The starting design was a 71-residue helical minibinder against an SCO family protein from Ramlibacter.

Target sequence: MNRKKALAVSALMLGLALCMPRAWSHGDGHEGHSSKPPASVTGKPVRPVDAQLVDQDGRKLRLASDALADKIVVVGFVYTNCTDICPMVSQTFAQLQASLAPLMEKKVRLVSMTVDPVRDTPARLKEYSAHFEPKAGWLWLTGDVSNVAQALQSFGIHITRPENHPAQILVGDAKSGRWTRLYDVDRPQQVLAKVDELIAAQRATKSAADEGAGREPCNRAAPQALSTGAKPGCVAQPG

Starting design: MSRRERRRLRRLKRELRRLYRKYRPRAKTAAFKRSLRQFYRDGMKMKSPRMARSQLNFVRPWAIRKIAAGE

Computed backbone of the complex, before any changes:
């Protein structure tokens, strides 16, 4: 519901601004007349370290092996005193949560990572996150200052002040090492498209591995199972 | 920011203020009141029509759902 209205509003603003293609439109609020290529899109590689962090419930966990492992992850960066771009990130995540509901916890995880661990205790993150009605599978992470700094650096985030870091959303699959940085943090459909790409890539990789994993189609050489009295299941080795 | 964009930003903030004034007295739970105030404050500090539109598009249906849920 809200996503359809947001998409319609975005399209309408682009159309109204000019009857012009979005490519030279001024309507996306980027102050698009600056026209600079998104050079920050080429930020540092994403190689998450396995730093120990703490979630909004005070539970200890490790970044790579617990929070990111075996899932497609969407990572956003926040701090609870943020009064400009961070609400848009968290609103986008709330919309993603609704769109990804069947996949949350099993295949997809949302991660909101603080950039201000001194102020953002687990209790502060819990209180702030409640505004966005997070469900299971949406983690809000803080921790010791040094551990959070290591985690941020491993995402390629270089922080001198919380308000000066570039707003971005990372979409990735830590197992395959495939990561994308997105800088339009109010575009949930861009995030969903990348999640869908990663899901499709996982399926293609899994299908290839299943076909190659010592399992030649034992039943595809010929339908000889009936003529040999073969057992149910895969009983014949292709020859 | 252009004159048209500043005017649009002001209009969107007025819409957000009207939404806040409409739903704040109807909110029955402290949690709804806190979230509504937070979303109002955030929206009033937004610096572009795009941000303000996104805020309004998020808050309006959210507030309607909270009212419908008796909150």
């Amino acid at each position: 519901m809200n996503r359809k209205k947001a998409l319609a509003v975005s399209a309408l603003m682009l159309g109204l601004a000019l009857c012009m293609p979005r490519a030279w439109s001024h309507g996306d609020g980027h102050e698009g007349h600056s026209s600079k290529p998104p050079a920050s899109v080429t930020g540092k590689p994403v190689r998450p370290v396995d730093a120990q962090l703490v979630d909004q419930d005070g539970r200890k966990l490790r970044l790579a092996s617990d929070a990111l492992a075996d899932k497609i992850v969407v990572v956003g960066f926040v701090y609870t005193n943020c009064t400009d771009i961070c609400p848009m990130v968290s609103q986008t995540f709330a919309q993603l949560q609704a769109s990804l509901a069947p996949l949350m916890e099993k295949k997809v995880r949302l991660v909101s990572m603080t950039v201000d661990p001194v102020r953002d205790t687990p209790a502060r993150l819990k209180e702030y996150s409640a505004h966005f009605e997070p469900k299971a599978g949406w983690l809000w992470l803080t921790g010791d200052v040094s551990n959070v700094a290591q985690a941020l650096q491993s995402f390629g985030i270089h922080i001198t002040r919380p308000e000066n870091h570039p707003a971005q959303i990372l979409v990735g699959d830590a197992k395959s090492g495939r990561w994308t940085r997105l800088y339009d943090v109010d575009r949930p459909q861009q995030v969903l498209a990348k999640v869908d790409e990663l899901i499709a890539a996982q399926r293609a990789t899994k299908s290839a591995a299943d076909e190659g994993a010592g399992r030649e189609p034992c039943n595809r050489a010929a339908p000889q199972a009936l003529s040999t009295g073969a057992k149910p299941g895969c009983v014949a080795q292709p020859g | 920011m252009s004159r048209r964009e500043r005017r649009r930003l002001r209009r969107l903030k007025r819409e957000l203020r009207r939404l806040y004034r409409k739903y704040r007295p109807r909110a029955k739970t402290a949690a709804f009141k806190r979230s509504l105030r937070q979303f109002y404050r955030d929206g009033m500090k937004m610096k572009s029509p795009r941000m303000a539109r996104s805020q309004l598009n998020f808050v309006r249906p959210w507030a309607i759902r909270k009212i419908a849920a008796g909150e």

The binder met the target through its second and third helices and the loop between them. On helix 2, Ser35, Gln38 and Phe39 gathered around the target's His131, with Phe39 also reaching Phe132, while Asp42 and Lys45 rested on the target's Pro87 and Thr83. Met46 in the loop and Met51 on helix 3 both covered the target's Met88. Elsewhere on helix 3, Gln55 and Phe58 met the target's Gln91, and Arg50 and Lys66 formed salt bridges with acidic target loops.

All structures and effects described here came from computed models and their interface scores, not from experiments. Each trial was compared with its parent, the best design up to that point.

## Trial 1: Phe39Met

Phe39Met replaced the helix 2 ring that lay against the target's His131 and Phe132. Predicted binding was much weaker, and the binder could no longer be placed reliably. Methionine is hydrophobic but flexible, and it probably could not offer these two rings the flat surface that phenylalanine did.

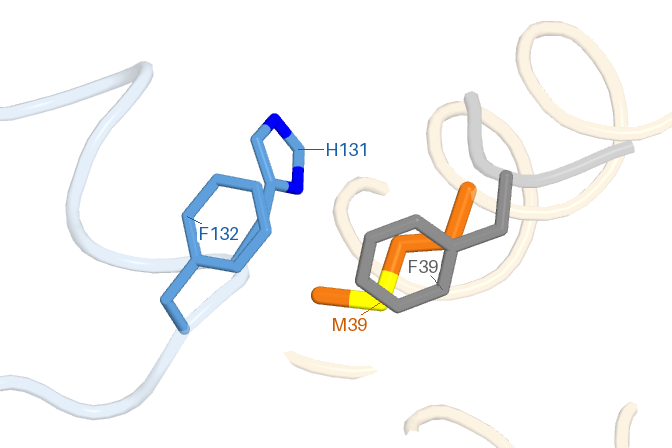
Phe39Met beside the target's His131 and Phe132, with the old side chain in gray, the new one in orange and target residues in blue. Only one of the repeated predictions is pictured each time, with dashes for its possible hydrogen bonds; the text counts only contacts that most of the models share.

## Trial 2: Phe39Thr+Met51Leu

Phe39Thr+Met51Leu changed the binder's contact with His131 and Phe132 along with the helix 3 methionine that touched the target's Ile85 and Met88. The variant underperformed badly in silico, with no dependable binding mode. Losing the ring could have been enough to explain this, so little was learned about Leu51.

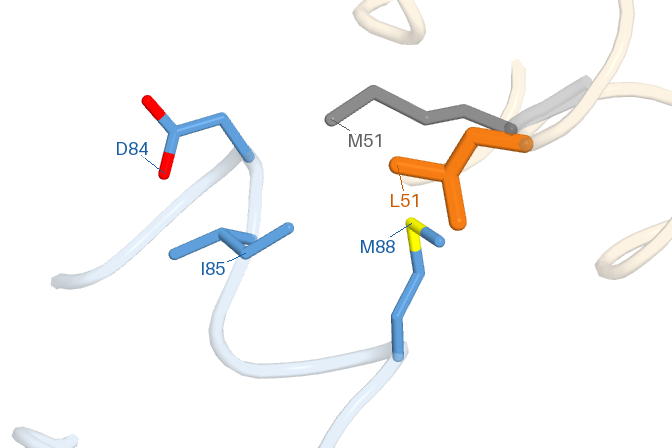
Met51Leu, overlaid on the parent's pose, near the target's Asp84, Ile85 and Met88.

## Trial 3: Asp42Val+Arg50Leu

In Asp42Val+Arg50Leu, two charged residues became hydrophobic. Asp42 had rested on the target's Pro87, and Arg50 had paired with the target's Asp184 and Asp186, close to the like-charged Arg187. The modelled interface deteriorated sharply and the pose became uncertain. Leucine cannot form salt bridges, a plausible cause, although the valine may have contributed.

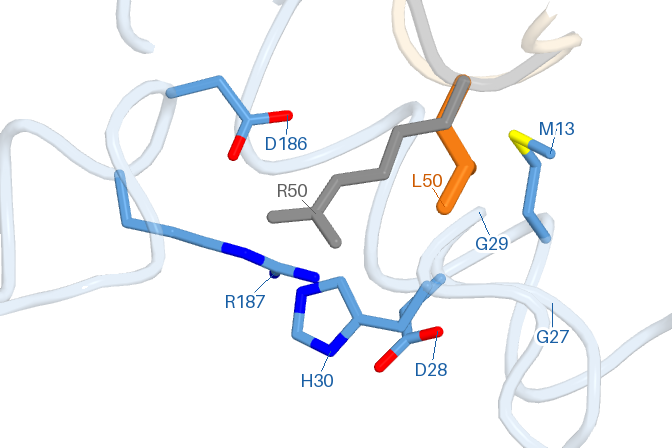
Arg50Leu, overlaid on the parent's pose, with target residues including His30, Asp186 and Arg187.

## Trial 4: Phe39Leu

Phe39Leu put a branched aliphatic side chain in place of the ring touching the target's His131 and Phe132. It was far inferior by the score, and no trustworthy complex emerged. Together with the methionine result, this suggested that the site needed more than hydrophobicity, most likely a particular shape.

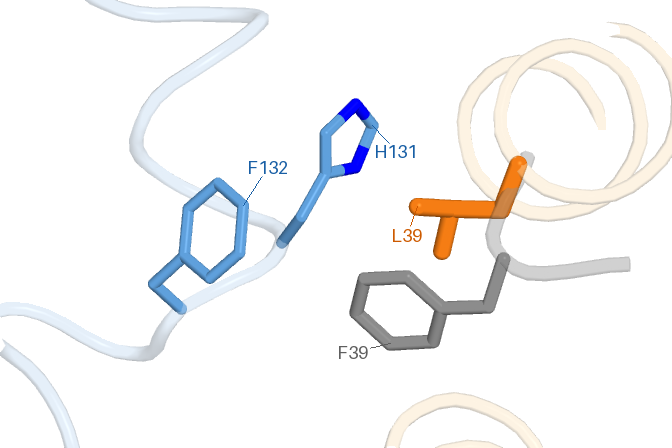
Phe39Leu next to the target's His131 and Phe132.

## Trial 5: Arg4Gln+Gln55Arg

Arg4Gln+Gln55Arg altered a helix 1 residue with no lasting target contact and the helix 3 glutamine that hydrogen-bonded to the target's Gln91. Predicted binding became far weaker, leaving the binder's position unresolved. Arg55 was the likelier cause, since it would bring a charge near the target's nonpolar Pro87 and Met88, but it was not tested alone.

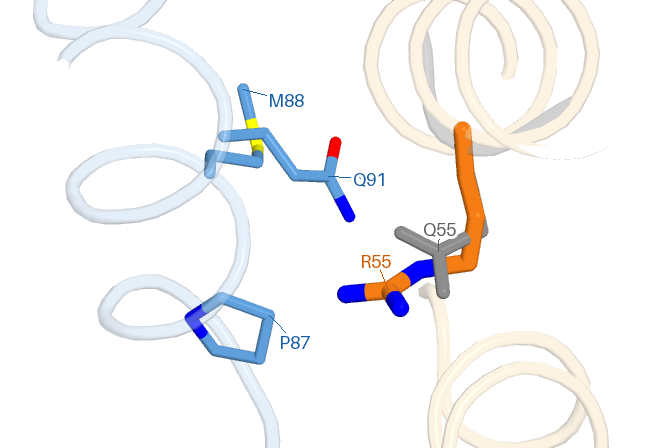
Gln55Arg, overlaid on the parent's pose, near the target's Pro87, Met88 and Gln91.

## Trial 6: Arg34Lys

Arg34Lys kept the positive charge of a helix 2 residue that only grazed the target's His131. The variant was about level with the parent by the score and was not kept. Lys34 formed a salt bridge with the target's Glu127, but such pairs at the edge of an interface often add little, perhaps because water competes for both charges.

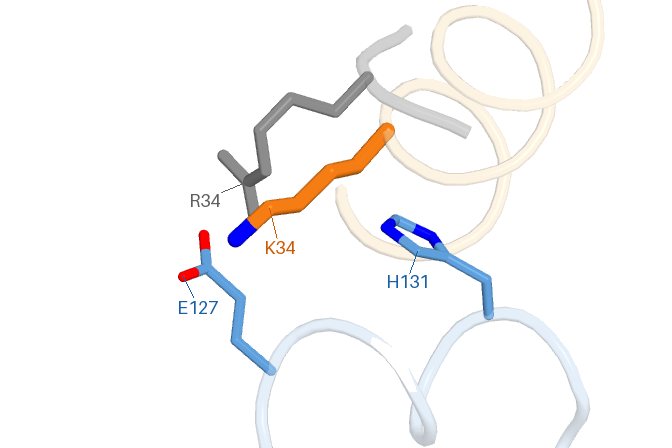
Arg34Lys with the target's Glu127 and His131.

## Trial 7: Arg4Glu+Gln55Trp

Arg4Glu+Gln55Trp reversed the charge at the noncontacting helix 1 position and replaced the binder's hydrogen-bond partner for Gln91. The pair outperformed the parent in silico, and the variant became the new parent.

Trp55 spread across the target's Pro87, Met88, Gln91 and Phe132, while Glu4 still made no steady contact. The binder's Ser54 now hydrogen-bonded to Gln91, and its Lys47 settled against the target's Asp84. Covering a largely nonpolar patch with the broad indole ring was the likely benefit, although the two replacements were not separated.

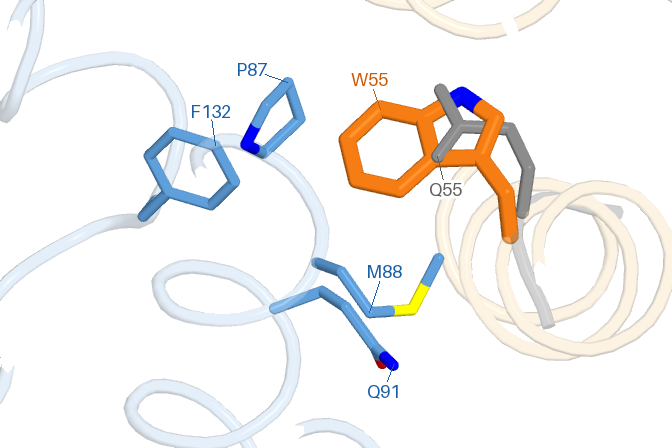
Gln55Trp with the target's Pro87, Met88, Gln91 and Phe132.

## Trial 8: Ser54Asp

Ser54Asp added a charge on helix 3, where serine had touched the target's Met88 and hydrogen-bonded to Gln91. The modelled interface deteriorated greatly. The hydrogen bond was gone, and Asp54 sat close to the target's Asp186. In this parent, apparently, nothing made up for the lost bond and the repulsion between carboxylates.

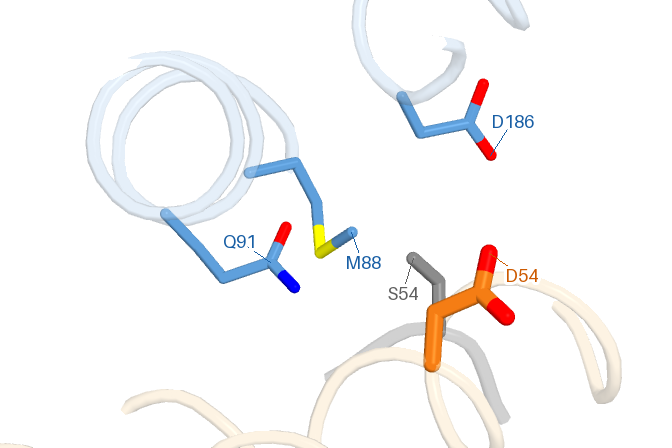
Ser54Asp among the target's Met88, Gln91 and Asp186.

## Trial 9: Phe39Trp

Phe39Trp enlarged the aromatic ring facing the target's His131 and Phe132. The result was markedly inferior by the score. Trp39 still touched both residues, but the binder's Met46 left Met88, Ser54 lost its bond to Gln91, and Trp55 came away from Phe132. The larger ring seemed to have pushed its neighbours out of place, suggesting that size mattered here as well as aromaticity.

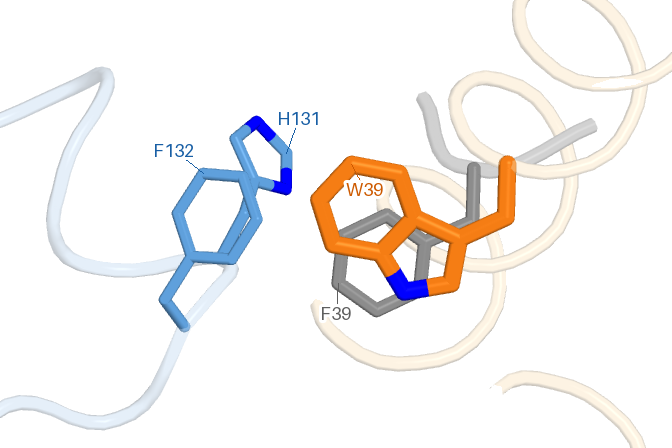
Phe39Trp against the target's His131 and Phe132.

## Trial 10: Arg34Tyr+Arg50Pro

Arg34Tyr+Arg50Pro replaced the arginine that brushed the target's His131 and the one paired with Asp184 and Asp186. Predicted binding was substantially weaker, and the model gave no reliable arrangement. Proline removed the charge for those salt bridges and may also have disturbed the start of helix 3. The tyrosine's share was unknown.

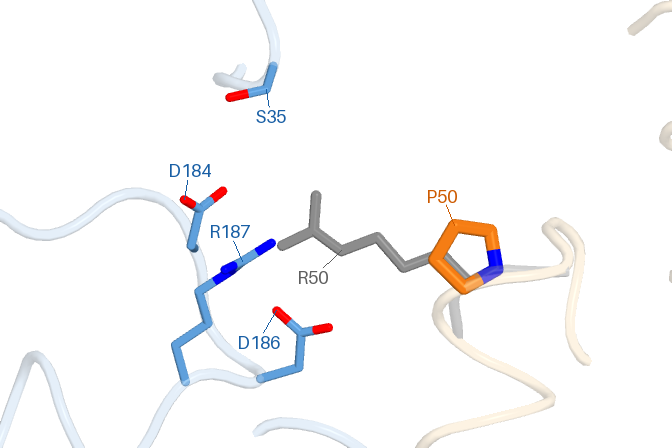
Arg50Pro, overlaid on the parent's pose, near the target's Ser35, Asp184, Asp186 and Arg187.

## Trial 11: Arg34Gln+Arg50Gln

Arg34Gln+Arg50Gln made the same two positions, facing His131 and the target's aspartate pair, neutral but still polar. This design fell far below the parent in silico. Gln34 skimmed His131 as arginine had, whereas Gln50 kept only a faint contact with Asp186. The binder's Met46 also lost its contact with Asp84, and Ser54 its bond to Gln91. The missing salt bridges were the most plausible cause.

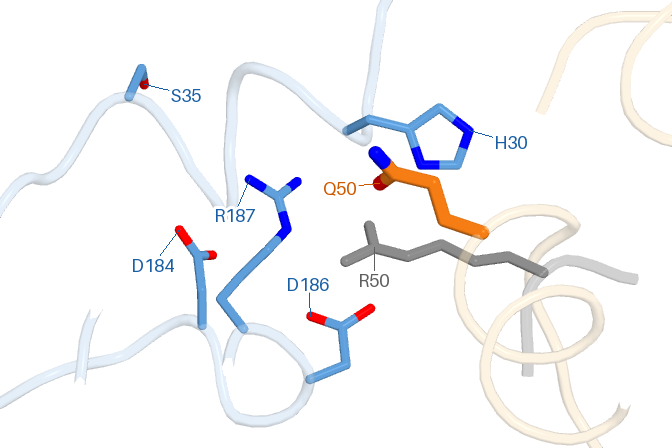
Arg50Gln with target residues including Asp184, Asp186 and Arg187.

## Trial 12: Phe39Asp+Lys66Gln

Phe39Asp+Lys66Gln changed the ring on the target's His131 and Phe132 and the helix 3 lysine paired with its Glu133. The variant was heavily inferior by the score and could not be positioned with any certainty. A carboxylate is probably a poor partner for this aromatic patch, so the value of the Lys66 salt bridge remained open.

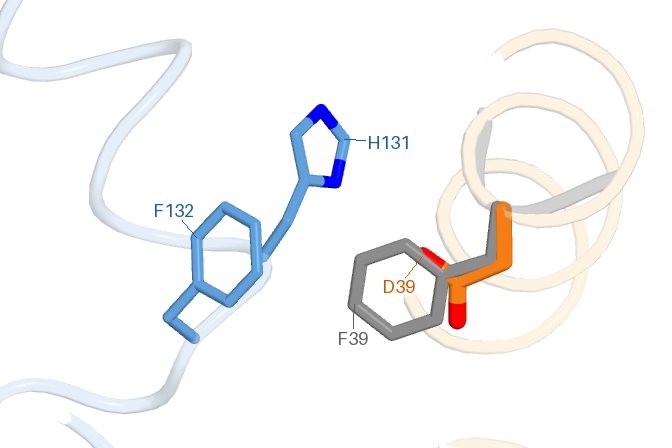
Phe39Asp, overlaid on the parent's pose, beside the target's His131 and Phe132.

## Trial 13: Ser35Tyr+Phe39Glu

Ser35Tyr+Phe39Glu altered consecutive turns of helix 2, where Ser35 had hydrogen-bonded to the target's His131 and Phe39 had lain on His131 and Phe132. The modelled interface deteriorated severely, with no credible pose remaining. A ring one turn away evidently did not make up for glutamate at position 39, and the bulky tyrosine may itself have crowded His131.

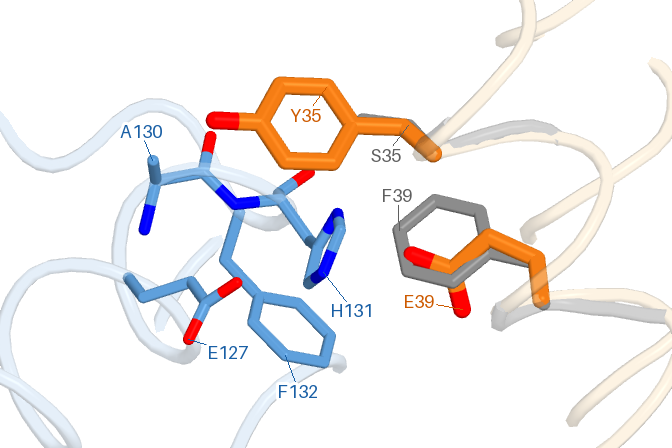
Ser35Tyr+Phe39Glu, overlaid on the parent's pose, near the target's Glu127, Ala130, His131 and Phe132.

## Trial 14: Arg50Ile+Trp55Phe

Arg50Ile+Trp55Phe replaced the binder's partner for Asp184 and Asp186 and shrank the ring covering the target's Pro87, Met88, Gln91 and Phe132. Predicted binding was again much weaker, and the placement was doubtful. The loss matched the other variants lacking Arg50, so it did not show whether phenylalanine could serve at position 55.

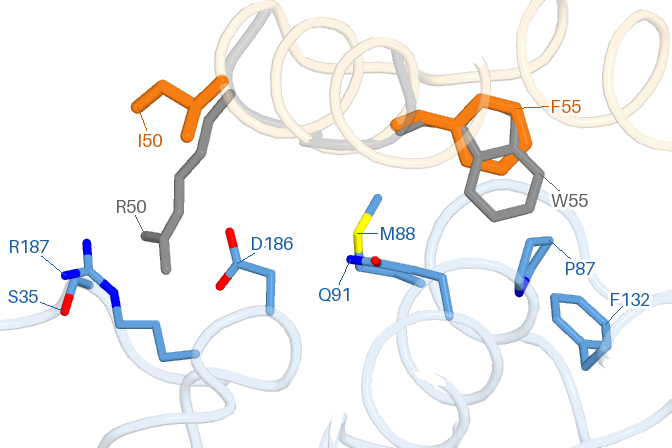
Arg50Ile+Trp55Phe, overlaid on the parent's pose, with target residues including Pro87, Met88, Phe132 and Asp186.

## Trial 15: Asp42Trp+Ser54Asp

Asp42Trp+Ser54Asp changed the helix 2 aspartate resting on the target's Pro87 and the serine that touched Met88 and bonded to Gln91. The combination was superior by the score and was carried forward as the parent.

Trp42 reached the target's Thr83, Pro87, Tyr128, His131 and Phe132, and the binder's Lys47 turned its contact with Asp84 into a salt bridge. Asp54 still lay near the like-charged Asp186. Because Ser54Asp alone had done much worse on the same parent, the gain pointed to Trp42, which probably filled an aromatic-lined space that aspartate had left open.

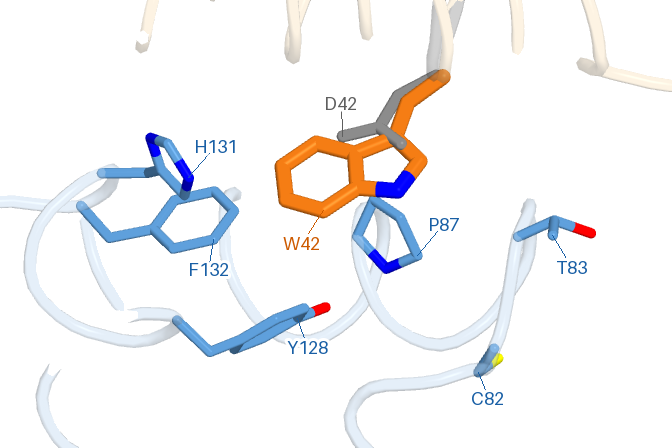
Asp42Trp, with the old binder overlaid on the new pose, among target residues including Pro87, Tyr128, His131 and Phe132.

## Trial 16: Met51Tyr

Met51Tyr introduced a ring early in helix 3, where methionine by now touched only the target's Met88. Predicted binding was stronger, and this variant took over as the parent.

Tyr51 kept the Met88 contact and extended to the target's Asp84 and Asp186. The binder's Lys47 exchanged its salt bridge with Asp84 for packing and a backbone hydrogen bond, and Trp42 left Thr83. Tyrosine likely suited this mixed surface because its ring can cover methionine while its hydroxyl tolerates acidic surroundings.

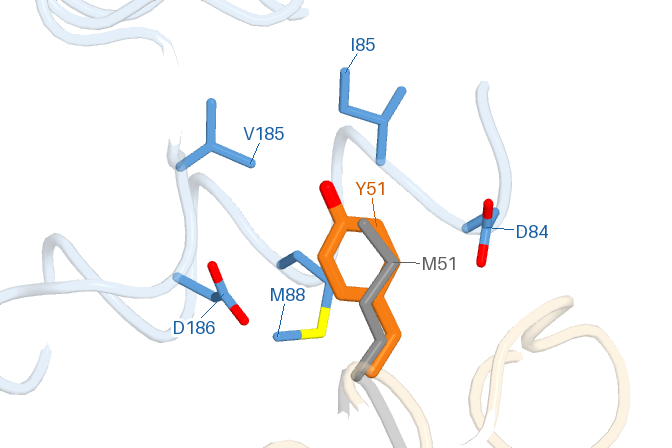
Met51Tyr with the target's Asp84, Ile85, Met88, Val185 and Asp186.

## Trial 17: Phe39Tyr+Tyr51Asp

Phe39Tyr+Tyr51Asp added a hydroxyl to the ring on His131 and Phe132 and replaced the ring spanning the target's Asp84, Met88 and Asp186. The variant underperformed by a wide margin in silico.

Tyr39 hydrogen-bonded to the backbone of His131 instead of packing as before, and Asp51 hardly reached Met88. The binder's Lys47 lost its hold on Asp84, Arg50 lost its bridge to Asp184, and Glu71 came near the target's like-charged Glu133. A short acidic residue between target aspartates was a likely liability, but either replacement could have contributed.

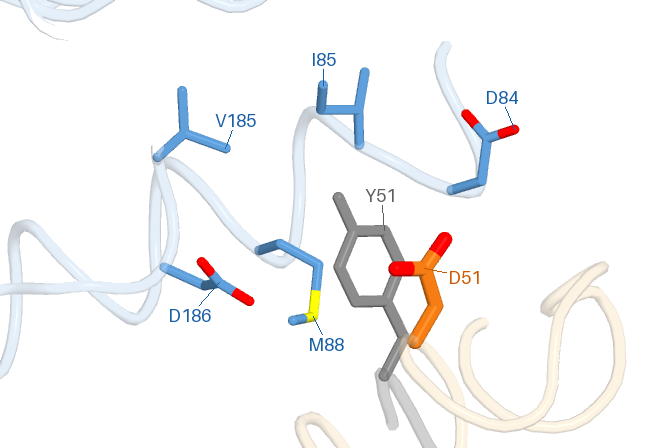
Tyr51Asp with the target's Asp84, Ile85, Met88, Val185 and Asp186.

## Trial 18: Lys45Arg+Phe58His

Lys45Arg+Phe58His changed the helix 2 lysine on the target's Thr83 and the helix 3 ring then lying on Gln91, Ala94 and Phe132. The modelled interface deteriorated.

Arg45 kept the Thr83 contact. His58 packed against Gln91 and hydrogen-bonded to it, but no longer reached Ala94 or Phe132. The binder's Met46 also slipped off Asp84 and Met88, and Tyr51 off Asp84. The new bond may not have repaid the lost nonpolar contact, though neither replacement was tested alone.

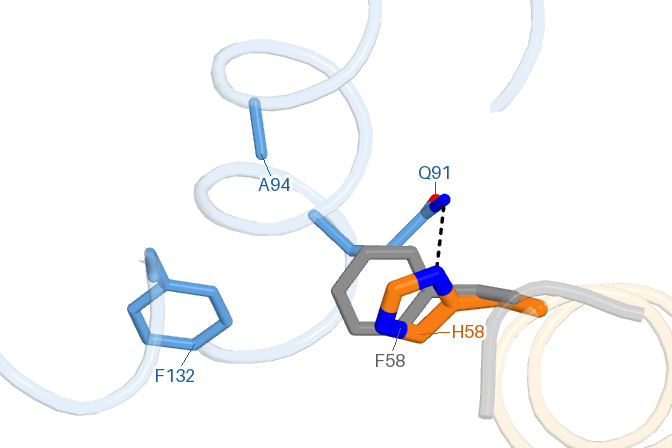
Phe58His with the target's Gln91, Ala94 and Phe132.

## The resulting design

The best design came from trial 16 and carried Arg4Glu+Asp42Trp+Met51Tyr+Ser54Asp+Gln55Trp. Its interface was modelled with confidence, and its predicted binding was far stronger than that of the starting design.

Final design: MSREERRRLRRLKRELRRLYRKYRPRAKTAAFKRSLRQFYRWGMKMKSPRYARDWLNFVRPWAIRKIAAGE

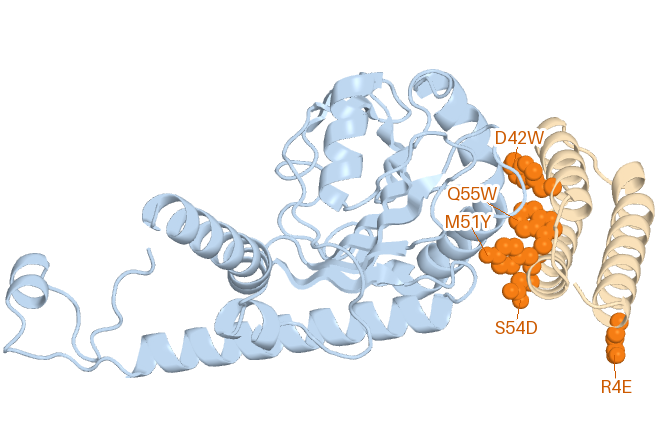
The whole final complex, with the target in pale blue, the binder in pale orange and side chains that differ from the start as orange spheres.

## What the predictions favored

The predictions favored aromatic side chains over the target surface formed by Pro87, Met88, Tyr128, His131 and Phe132. Binder position 39 was best left as phenylalanine, since methionine, leucine and tryptophan each did far worse alone. Tryptophans at 42 and 55 covered the neighbouring surface, tyrosine at 51 linked Met88 to the acidic loops, and Phe58 extended the packing to Ala94.

Around this core, the models favored keeping Arg50 opposite the target's Asp184 and Asp186. Every variant without it fared much worse, although each carried a second replacement. The binder's Ser35 and Lys66 kept their polar contacts with His131 and Glu133, but their worth was not isolated, and an extra salt bridge from position 34 brought no clear gain.

The results argued against resizing the ring at 39, neutralizing position 50, or trading broad packing at 51 and 58 for smaller polar groups. They also discouraged acidic side chains near the target's Asp186. Asp54 was costly by itself and stayed only in the company of Trp42, so it was not a feature to copy on its own.